We begin with an antibody Fv set against a TipAS antibiotic-recognition domain-containing protein from Calidithermus. Every structure and binding outcome here comes from computation, with nothing measured.

The target: MKPLDELFREAGEAHHRAFAHAGGDDPQWPRWYAEYLHPRLQAYARRPLGREELAEWLARMGREVQGPGWPAQYARRFSEEYGRE

The starting design: VH: EVQLQESGPSLVKPSQTLSLTCSVTGDSVNSRFWSWIRKFPGNKLEYMGYISGPGYANYHPSLKSRISITRDTSKNQYYLQLNSVTTEDTATYYCARSSPIYWGQGTSVTVSS VL: DIVLTQSPATLSVTPGDSVSLSCRASQSVSKYLHWYQQKSHESPRLLIKYASQSLSGIPSRFSGSGSGTDFTLSINSVETEDFGMYFCQQTHSGMRTFGGGTKLEIK

In silico complex, binder last:
């Protein structure tokens, strides 16, 4: 099973590919990331996650997490809040 | 109305690190793409890279080994760090929200002994 | 890398003339080509986005055309305030490269 931090980093790369043409004009990036991550995160969660819950969590992480180490920080916080025992 | 303002040193010695700050009002650095662009003597523009979304950054290939773009959402600022500068890094540095809409005023940086 | 070649490098005109500035891409950039003006001691200003889309606050004498590899910025009846540098920028792929610029100057 892929490390969670790699999965978050891959989401960023996929977003870049999808939005480079638009000049980065994606005001709803938490929704886009949630759509990408939703099918990919279920195996890491102790319960099923909805797309809207995931988007709201991503929006909160975007406000709270700083610095270039964001994939590892997101992975840590996801495991704390939603991870299996 | 969005406004961007660059700040930082105007003179940096070769081999040192150039560090610049962009202060943003009227929009959140947690949205859209936030870029650094520089203009060399002779009027050539170079897109250096951007930061977006959760903190994802993407960089010009020629700068990848020595550039870092970061942000602080609590201060609504984002930053350029360019390591190991040479005189060829002498330029006016601009911060800019999303290609193509808003540019800062620019800050002149000279790299010299 | 996508290279944008702007021509001519310098264009000398009299106010009232109509002019066309060229930007050619080394490979297709579709419609993802934007035009900027930069006057002395100022930051660049966006004139045209996505090859031909107008912006609020930009005089109607500025217009853009083209797609793929060949793009044109047209200025009908140049005014004295229009002299300065003009840059194209692509956002189709990679690092959003800029052209080398065209200097519009008084004859």
């Amino acid at each position: 099973m892929k490390p969670l931090d790699e999965l978050f980093r891959e989401a960023g790369e996929a977003h870049h590919r999808a939005f480079a043409h638009a000049g980065g004009d994606d005001p709803q990036w938490p929704r886009w990331y949630a759509e990408y991550l939703h099918p990919r995160l279920q195996a890491y969660a102790r319960r099923p996650l909805g797309r809207e819950e995931l988007a709201e969590w991503l929006a909160r992480m975007g406000r709270e997490v700083q610095g270039p180490g964001w994939p590892a920080q997101y992975a840590r916080r996801f495991s704390e809040e939603y991870g299996r025992e | 109305e969005v406004q961007l303002q660059e700040s930082g040193p105007s003179l940096v010695k070769p081999s040192q690190t150039l560090s610049l700050t962009c202060s943003v009002t009227g929009d959140s650095v947690n949205s859209r793409f936030w870029s650094w662009i520089r203009k060399f003597p002779g009027n050539k523009l170079e897109y250096m890279g951007y930061i977006s979304g959760p903190g994802y950054a993407n960089y010009h290939p020629s700068l990848k080994s020595r550039i870092s773009i970061t942000r602080d959402t609590s201060k609504n600022q984002y930053y350029l760090q360019l390591n190991s500068v040479t005189t060829e890094d002498t330029a006016t540095y601009y911060c800019a929200r999303s290609s193509p809409i808003y540019w800062g005023q620019g800050t002149s940086v000279t790299v010299s002994s | 890398d996508i290279v944008l070649t702007q021509s001519p490098a310098t264009l000398s005109v009299t106010p009232g003339d109509s002019v066309s500035l060229s930007c050619r891409a080394s490979q297709s950039v579709s419609k993802y080509l934007h035009w900027y003006q930069q006057k002395s001691h100022e930051s660049p200003r966006l004139l045209i986005k996505y090859a031909s889309q107008s912006l609020s606050g930009i005089p109607s004498r500025f217009s853009g055309s083209g797609s793929g590899t060949d793009f044109t910025l047209s200025i009908n009846s140049v005014e004295t305030e229009d002299f300065g540098m003009y840059f194209c920028q692509q956002t189709h792929s990679g690092m959003r490269t800029f052209g080398g610029g065209t200097k519009l100057e008084i004859k």

Numbering runs sequentially along each chain. I call antibody residues heavy or light; all others belong to the target.

Heavy Pro54, in CDR-H2, rests against the aromatic cluster of Trp29, Tyr33, Trp70 and Tyr74, while heavy Tyr50, Tyr56 and Asn58 gather around His16. The light chain meets the loop around His21, and heavy Arg32 forms a salt bridge with Asp25. The heavy framework reaches Gly62, Arg63 and Gln66. Each design is built on the best so far, which I call the template.

## Heavy 99

We start with heavy Ser99Leu in CDR-H3, where the serine grazes Ala22 and Gly23. Relative to the template, the replacement leaves predicted binding about the same, so we keep the serine. Leucine packs against Gly23, but that small contact apparently adds little.

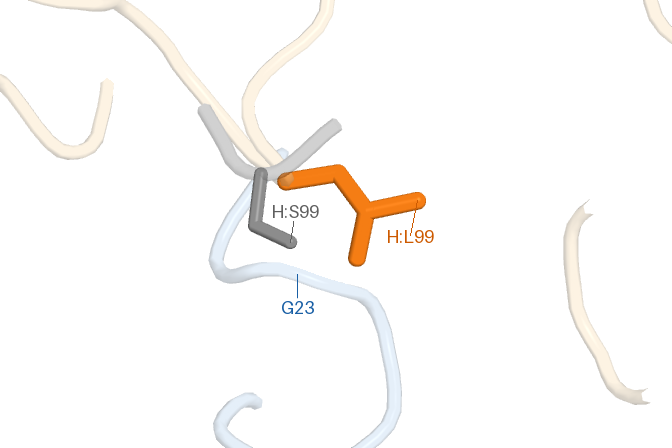
Heavy Ser99Leu beside Gly23, with the old side chain gray, the new one orange and target residues blue. Each close-up shows one of several predicted models, with close polar atoms joined by dashes; only those that persist from model to model count as bonds in the text.

## Light 94

Light Gly94Phe puts a ring in CDR-L3, where the glycine makes no lasting contact. Its predicted binding is judged far worse, and the template stays. The design finds no reliable pose; perhaps the ring cannot fit among its present neighbours.

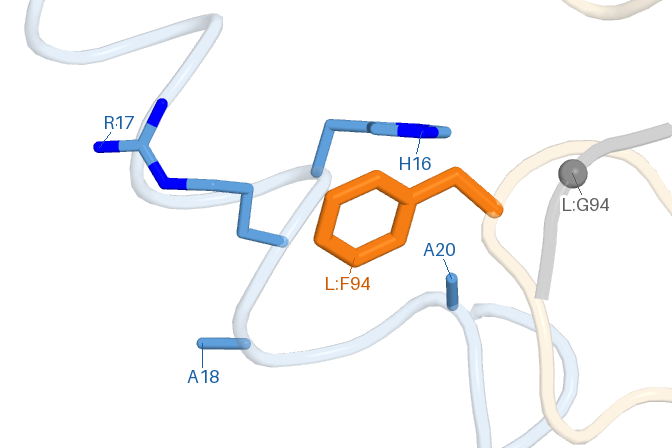
Light Gly94Phe, overlaid on the template's pose, near His16, Arg17 and Ala20.

## Heavy 33

Heavy Phe33Tyr adds a hydroxyl to a CDR-H1 ring that lies against His15 and Gly24. The computed verdict is detrimental, so the phenylalanine stays. Tyrosine only brushes His15, His16, Phe19 and Asp25, which suggests there is little room for a longer side chain.

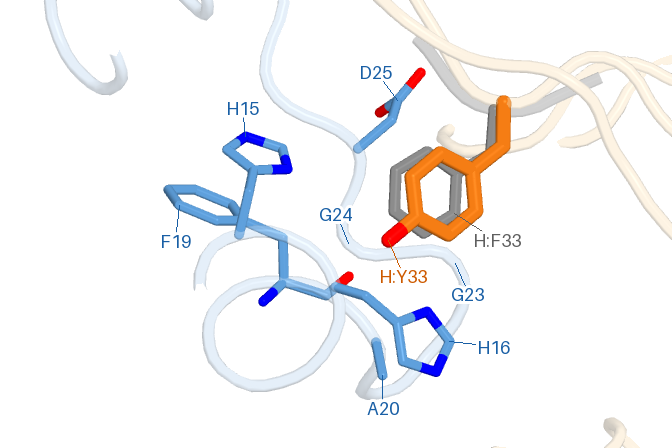
Heavy Phe33Tyr among His15, His16, Phe19, Gly24 and Asp25.

## Heavy 53 and 55

Heavy Gly53Phe/Gly55Leu replaces the glycines flanking heavy Pro54, which lightly touch Trp29 and Trp70 respectively. The pair greatly weakens the predicted association and is dropped. No dependable pose emerges. Glycine permits tight turns and close approach, and either could be lost here.

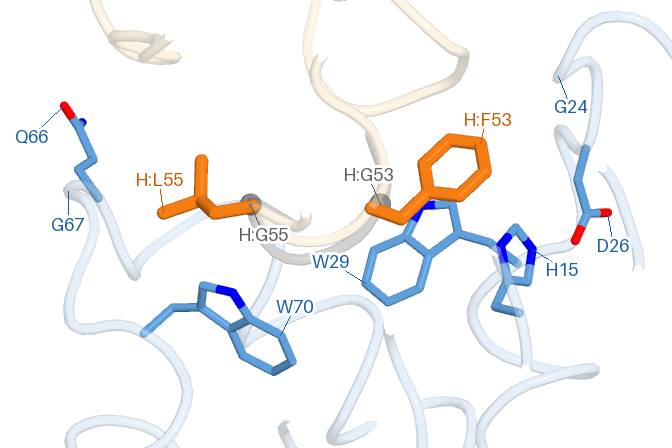
Heavy Gly53Phe/Gly55Leu near Trp29, Gln66 and Trp70.

## Heavy 30, light 92 and 96

Next comes heavy Asn30Thr with light His92Glu/Arg96Tyr. The asparagine in CDR-H1 touches Gly62, and its backbone hydrogen-bonds to Trp29. In CDR-L3, the histidine holds His21, while the arginine bonds to the Ala20 backbone and touches Gly23.

Modelled binding comes out far worse, and the template stands. With the pose uncertain, we cannot single out a cause.

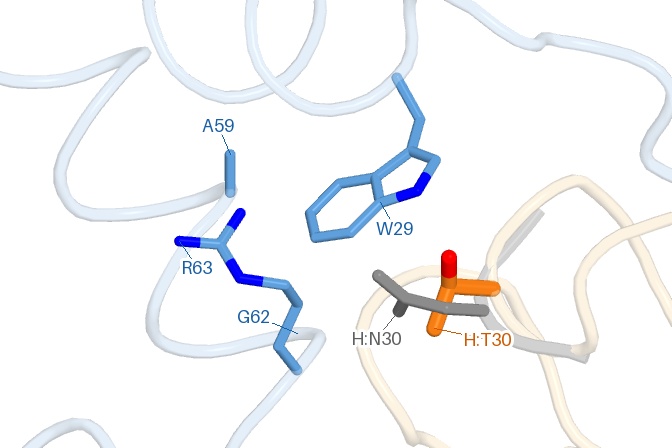
Heavy Asn30Thr near Trp29, Gly62 and Arg63.

## Heavy 53 and light 50

Heavy Gly53Tyr comes with light Tyr50Ile in CDR-L2. The glycine skims Trp29, and the old tyrosine skims His21 and Ala22. The prediction is strongly unfavorable, with no settled pose, so we discard both. Bulk at heavy 53 is again a suspect, though the light replacement may contribute.

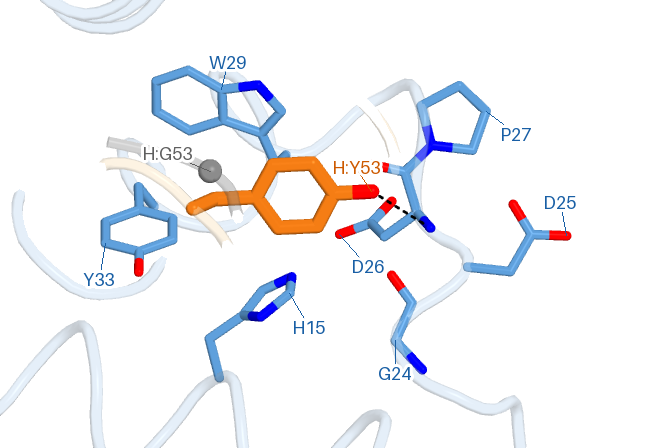
Heavy Gly53Tyr near Asp26, Pro27 and Trp29.

## Heavy 30, 56 and 99

Now consider heavy Asn30Trp/Tyr56Val/Ser99Tyr. The asparagine meets Trp29 and Gly62, the serine is marginal, and the tyrosine spans Gly12, Glu13, His16 and Trp70. Predicted association weakens sharply, and we keep the template.

The tryptophan adds Arg63 and the new tyrosine reaches Asp25, but valine retains only Trp70, and heavy Asn58 loses His16. Uncovering that helix probably costs more than the new rings return.

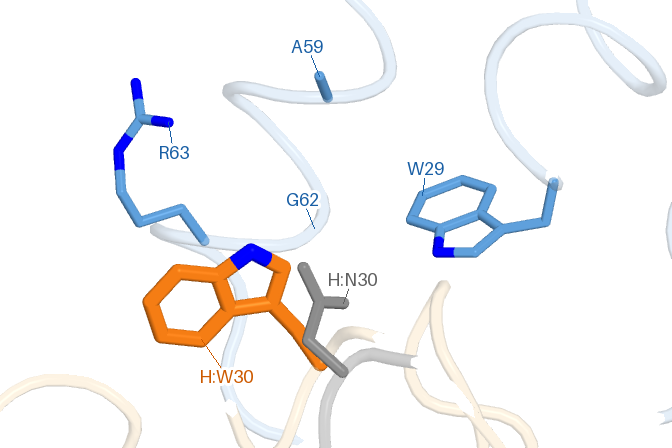
Heavy Asn30Trp beside Trp29, Gly62 and Arg63.

## Heavy 58, light 94 and 96

Here heavy Asn58Tyr joins light Gly94Phe/Arg96Tyr. The asparagine touches His16, the glycine has no regular partner, and the arginine meets Ala20 and Gly23. Predicted binding is judged better, and this becomes the template.

Heavy Tyr58 packs against His16, light Phe94 against His16 and Arg17, and light Tyr96 against Ala20, preserving the hydrogen bond to its backbone. Both light replacements appeared in poorer designs, so context matters. The rings may fit as a group, and none earns the credit alone.

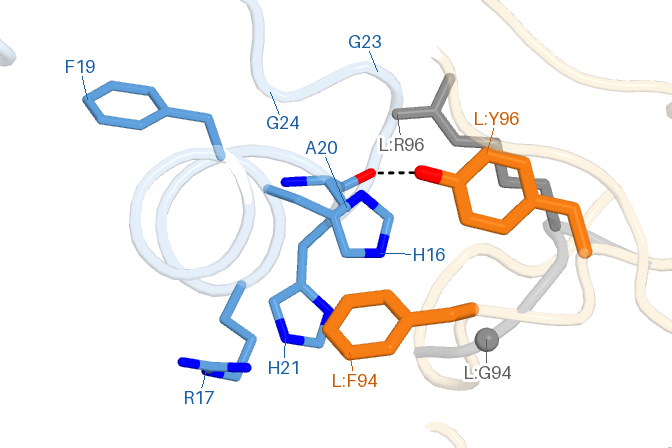
Light Gly94Phe/Arg96Tyr near His16, Arg17, Ala20 and Gly23.

## Heavy 32 and 99

Heavy Arg32Leu/Ser99Glu changes residues that both touch Asp25 in this template, the arginine through its salt bridge. The computed effect is severely detrimental, and both are dropped. No trustworthy pose remains. Removing a positive charge while adding a negative one beside an aspartate is a plausible cause.

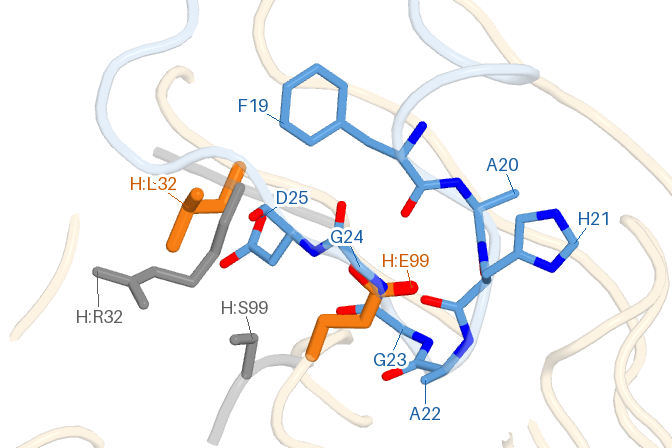
Heavy Arg32Leu/Ser99Glu, overlaid on the template's pose, near Gly23, Gly24 and Asp25.

## Heavy 53 and 58

In heavy Gly53Arg/Tyr58His, the old glycine grazes Trp29 and Gly62, and the old tyrosine leans on His16. The modelled association is much weaker, leaving the template unchanged. The pose is unresolved. Arginine may crowd the turn, or the smaller, more polar histidine may cover His16 less well.

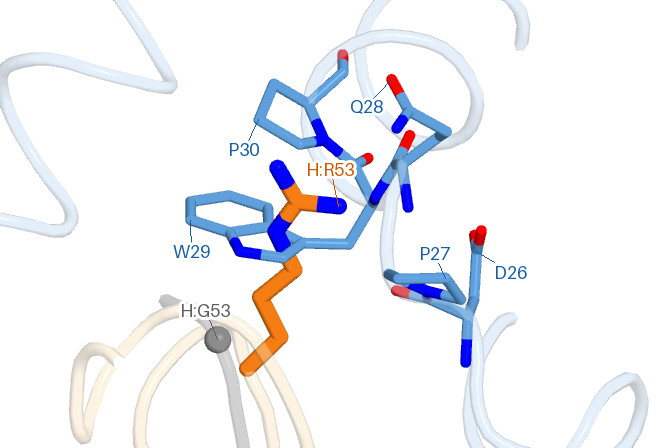
Heavy Gly53Arg, overlaid on the template's pose, near Asp26, Pro27 and Trp29.

## Heavy 54, 56 and 99

Heavy Pro54Val/Tyr56Glu/Ser99Thr alters the proline in the aromatic cluster, the tyrosine across Gly12, Glu13, His16 and Trp70, and the serine by Asp25. Binding is predicted to be far worse, and we move on without them.

There is no firm pose to inspect. Valine gives up proline's rigidity, and glutamate trades a broad ring for a charge that Glu13 could repel.

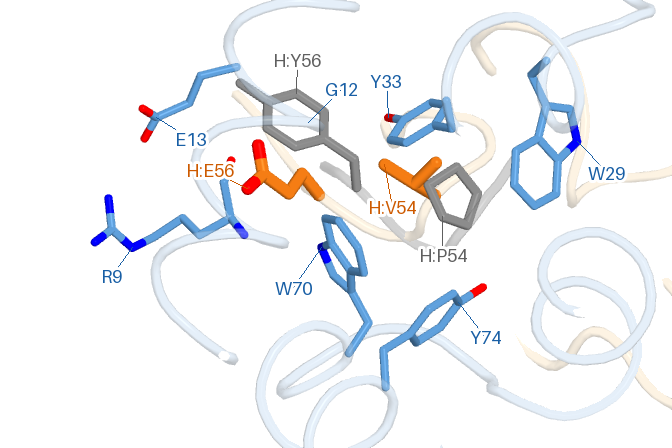
Heavy Pro54Val/Tyr56Glu, overlaid on the template's pose, near Glu13, Trp29 and Trp70.

## Heavy 53 and 54

Heavy Gly53Val/Pro54Leu changes the glycine near Trp29 and the proline that fills the cluster and hydrogen-bonds to Tyr74 through its backbone. The computed verdict is again strongly detrimental, and the template holds. Both newcomers are hydrophobic, yet no convincing pose forms, so the turn's shape probably matters more than added nonpolar surface.

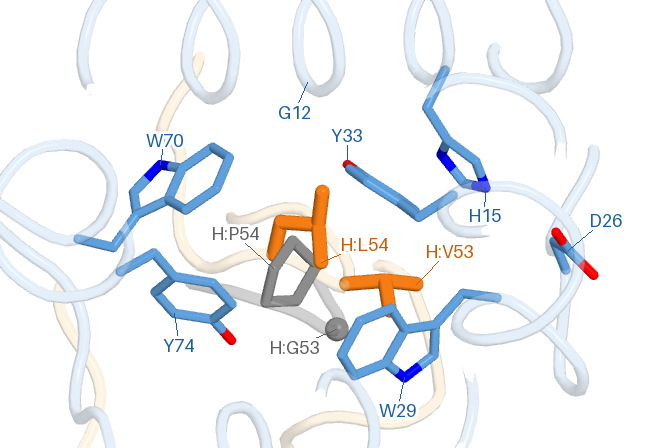
Heavy Gly53Val/Pro54Leu, overlaid on the template's pose, near Trp29, target Tyr33, Trp70 and Tyr74.

## Heavy 30, 50 and 55

Heavy Asn30Asp/Tyr50Lys/Gly55Asp introduces charges throughout. The asparagine hydrogen-bonds with Trp29 and Gly62, the tyrosine bonds to and packs against His16, and the glycine skims Gly67 and Trp70.

Predicted association falls steeply, and none is kept. Without a reliable pose, we can only suspect the lost ring or the cost of burying charges.

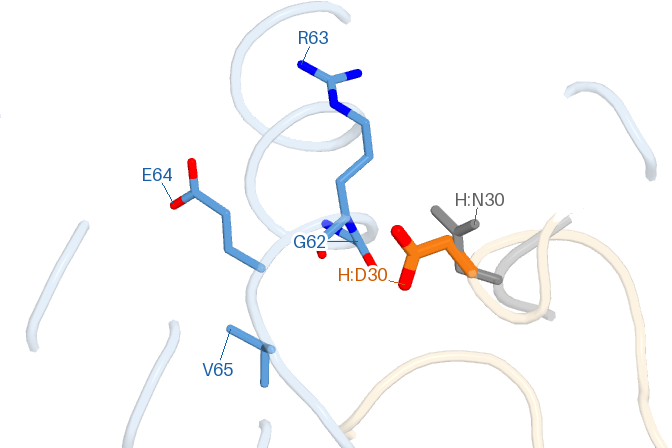
Heavy Asn30Asp, overlaid on the template's pose, near Gly62, Arg63 and Glu64.

## Heavy 33 again

Heavy Phe33Gly removes a ring that now touches His15 and Phe19, at a position whose backbone bonds to Asp25. Its predicted binding is judged better, giving us a new template.

Glycine itself merely brushes Asp25. Heavy Arg32 gains Pro27, heavy Tyr50 gains Gly24 and heavy Asn30 gains Arg63, although that asparagine loses its bond to Gly62 and heavy Tyr56 loses Gly12 and Glu13. Since tyrosine at heavy 33 fared worse, I infer that bulk here keeps the target's loop from settling.

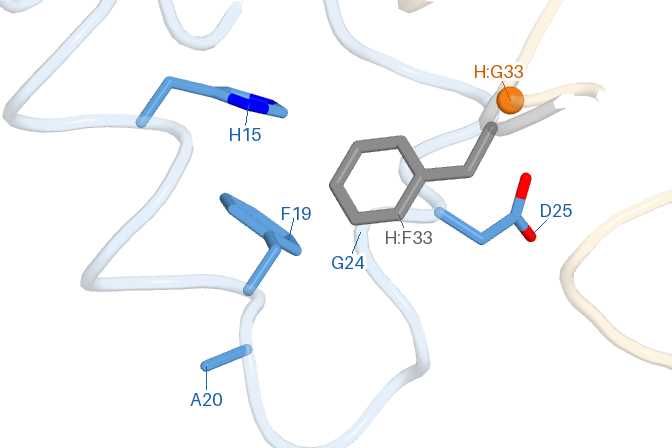
Heavy Phe33Gly near His15, Phe19, Gly24 and Asp25.

## Heavy 30, light 91 and 92

Heavy Asn30Thr now accompanies light Thr91Ser/His92Glu. The asparagine meets Trp29, Gly62 and Arg63, and both light residues hydrogen-bond to His21. The predicted effect is detrimental, so the template stays.

Heavy Thr30 loses Arg63, and light Ser91 loses the bond from its own backbone to His21, while light Glu92 retains its backbone bond. Either loss could matter, as could the new charge.

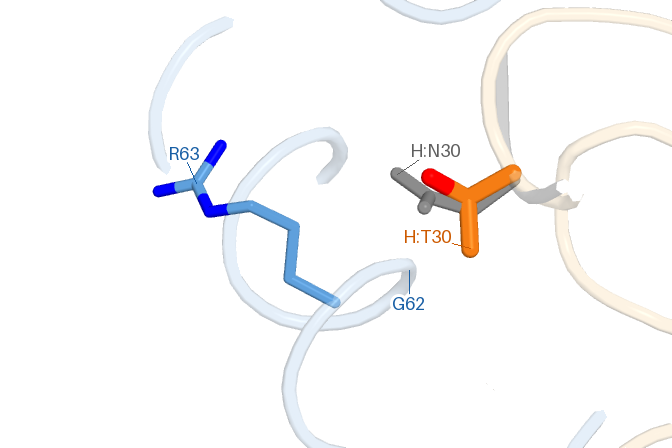
Heavy Asn30Thr beside Gly62 and Arg63.

## Heavy 98 and light 91

Heavy Ser98Gly is paired with light Thr91Ser. The CDR-H3 serine touches Asp25, and the threonine holds His21. Predicted association is essentially unaltered, and we retain the template.

Light Ser91 keeps its hold on His21, suggesting that the methyl group is dispensable. Heavy Gly98 only grazes the loop and heavy Ser99 loses Asp25, but heavy Tyr56 regains Gly12, Glu13 and His16, perhaps compensating.

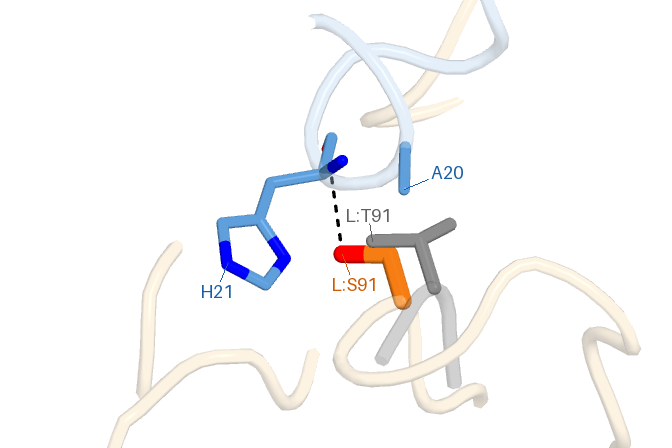
Light Thr91Ser beside Ala20 and His21.

## Heavy 99 again

We revisit heavy Ser99Leu, with the serine now lying against Asp25. This time modelled binding is judged worse, and the serine stays.

Leucine only skims Ala22 and Gly23, and new hydrogen bonds elsewhere do not make up the difference. The same replacement was neutral earlier, plausibly because the serine then had no Asp25 contact to lose.

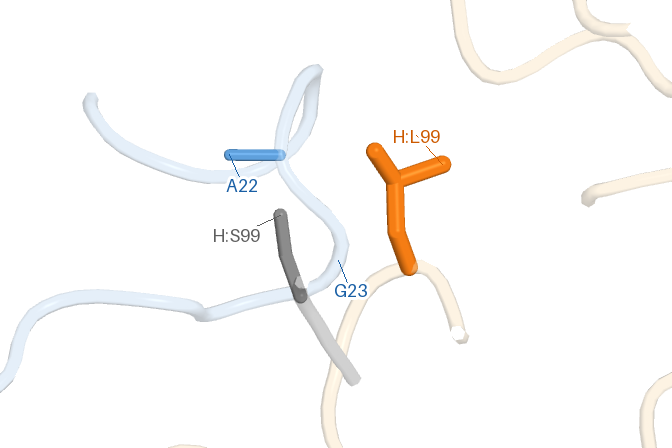
Heavy Ser99Leu near Ala22 and Gly23, with the template laid onto the new pose.

## Heavy 33 and 52

Heavy Gly33Ser/Ser52Gly changes the glycine brushing Asp25 and a CDR-H2 serine with no lasting target contact. The computed verdict is beneficial, and both are carried forward.

Heavy Ser33 hydrogen-bonds to the Gly23 backbone, packs against Asp25 and bonds to it through its own backbone. Heavy Tyr56 recovers Gly12, Glu13 and His16, while heavy Tyr58 loses a bond to Gly12. Serine seems small enough to fit and polar enough to engage the loop. Heavy Gly52 makes no steady contact but may ease the turn, so we cannot divide the credit.

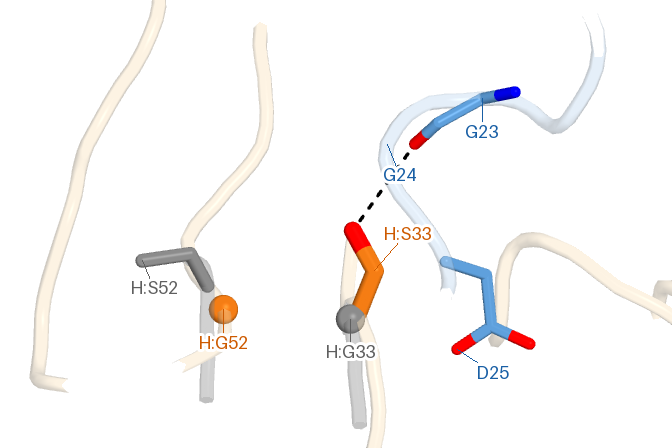
Heavy Gly33Ser/Ser52Gly near Gly23, Gly24 and Asp25.

## What the target wants

That design is the best overall, with a confidently modelled interface and far better predicted binding than the start. It carries heavy Phe33Ser/Ser52Gly/Asn58Tyr and light Gly94Phe/Arg96Tyr.

Its sequence: VH: EVQLQESGPSLVKPSQTLSLTCSVTGDSVNSRSWSWIRKFPGNKLEYMGYIGGPGYAYYHPSLKSRISITRDTSKNQYYLQLNSVTTEDTATYYCARSSPIYWGQGTSVTVSS VL: DIVLTQSPATLSVTPGDSVSLSCRASQSVSKYLHWYQQKSHESPRLLIKYASQSLSGIPSRFSGSGSGTDFTLSINSVETEDFGMYFCQQTHSFMYTFGGGTKLEIK

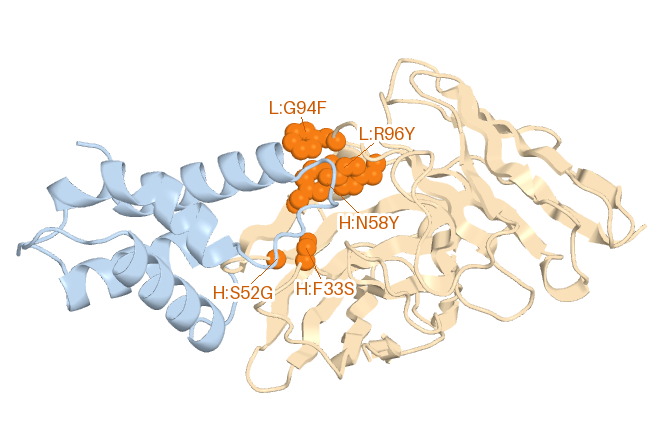
The final complex, with the target pale blue, the binder pale orange and side chains that differ from the start as orange spheres.

The predictions favor aromatic side chains around His16 and Ala20: tyrosines at heavy 50, 56 and 58 and light 96, with phenylalanine at light 94 when its partner rings are present. At the aromatic cluster they favor the compact Gly-Pro-Gly turn at heavy 53 to 55, though those positions were only changed in combinations.

For the loop from Gly23 to Asp25, they favor a small residue at heavy 33, serine at heavy 99 and the salt bridge from heavy Arg32. His21 is held by hydrogen bonds from light 91 and 92, with threonine or serine apparently suitable at light 91. Heavy Asn30 and framework heavy Thr73 secure the edge near Gly62, Arg63 and Gln66.

They argue against bulk at heavy 33 or in the CDR-H2 turn, against stripping the rings around His16, and against acidic side chains facing Glu13 or Asp25.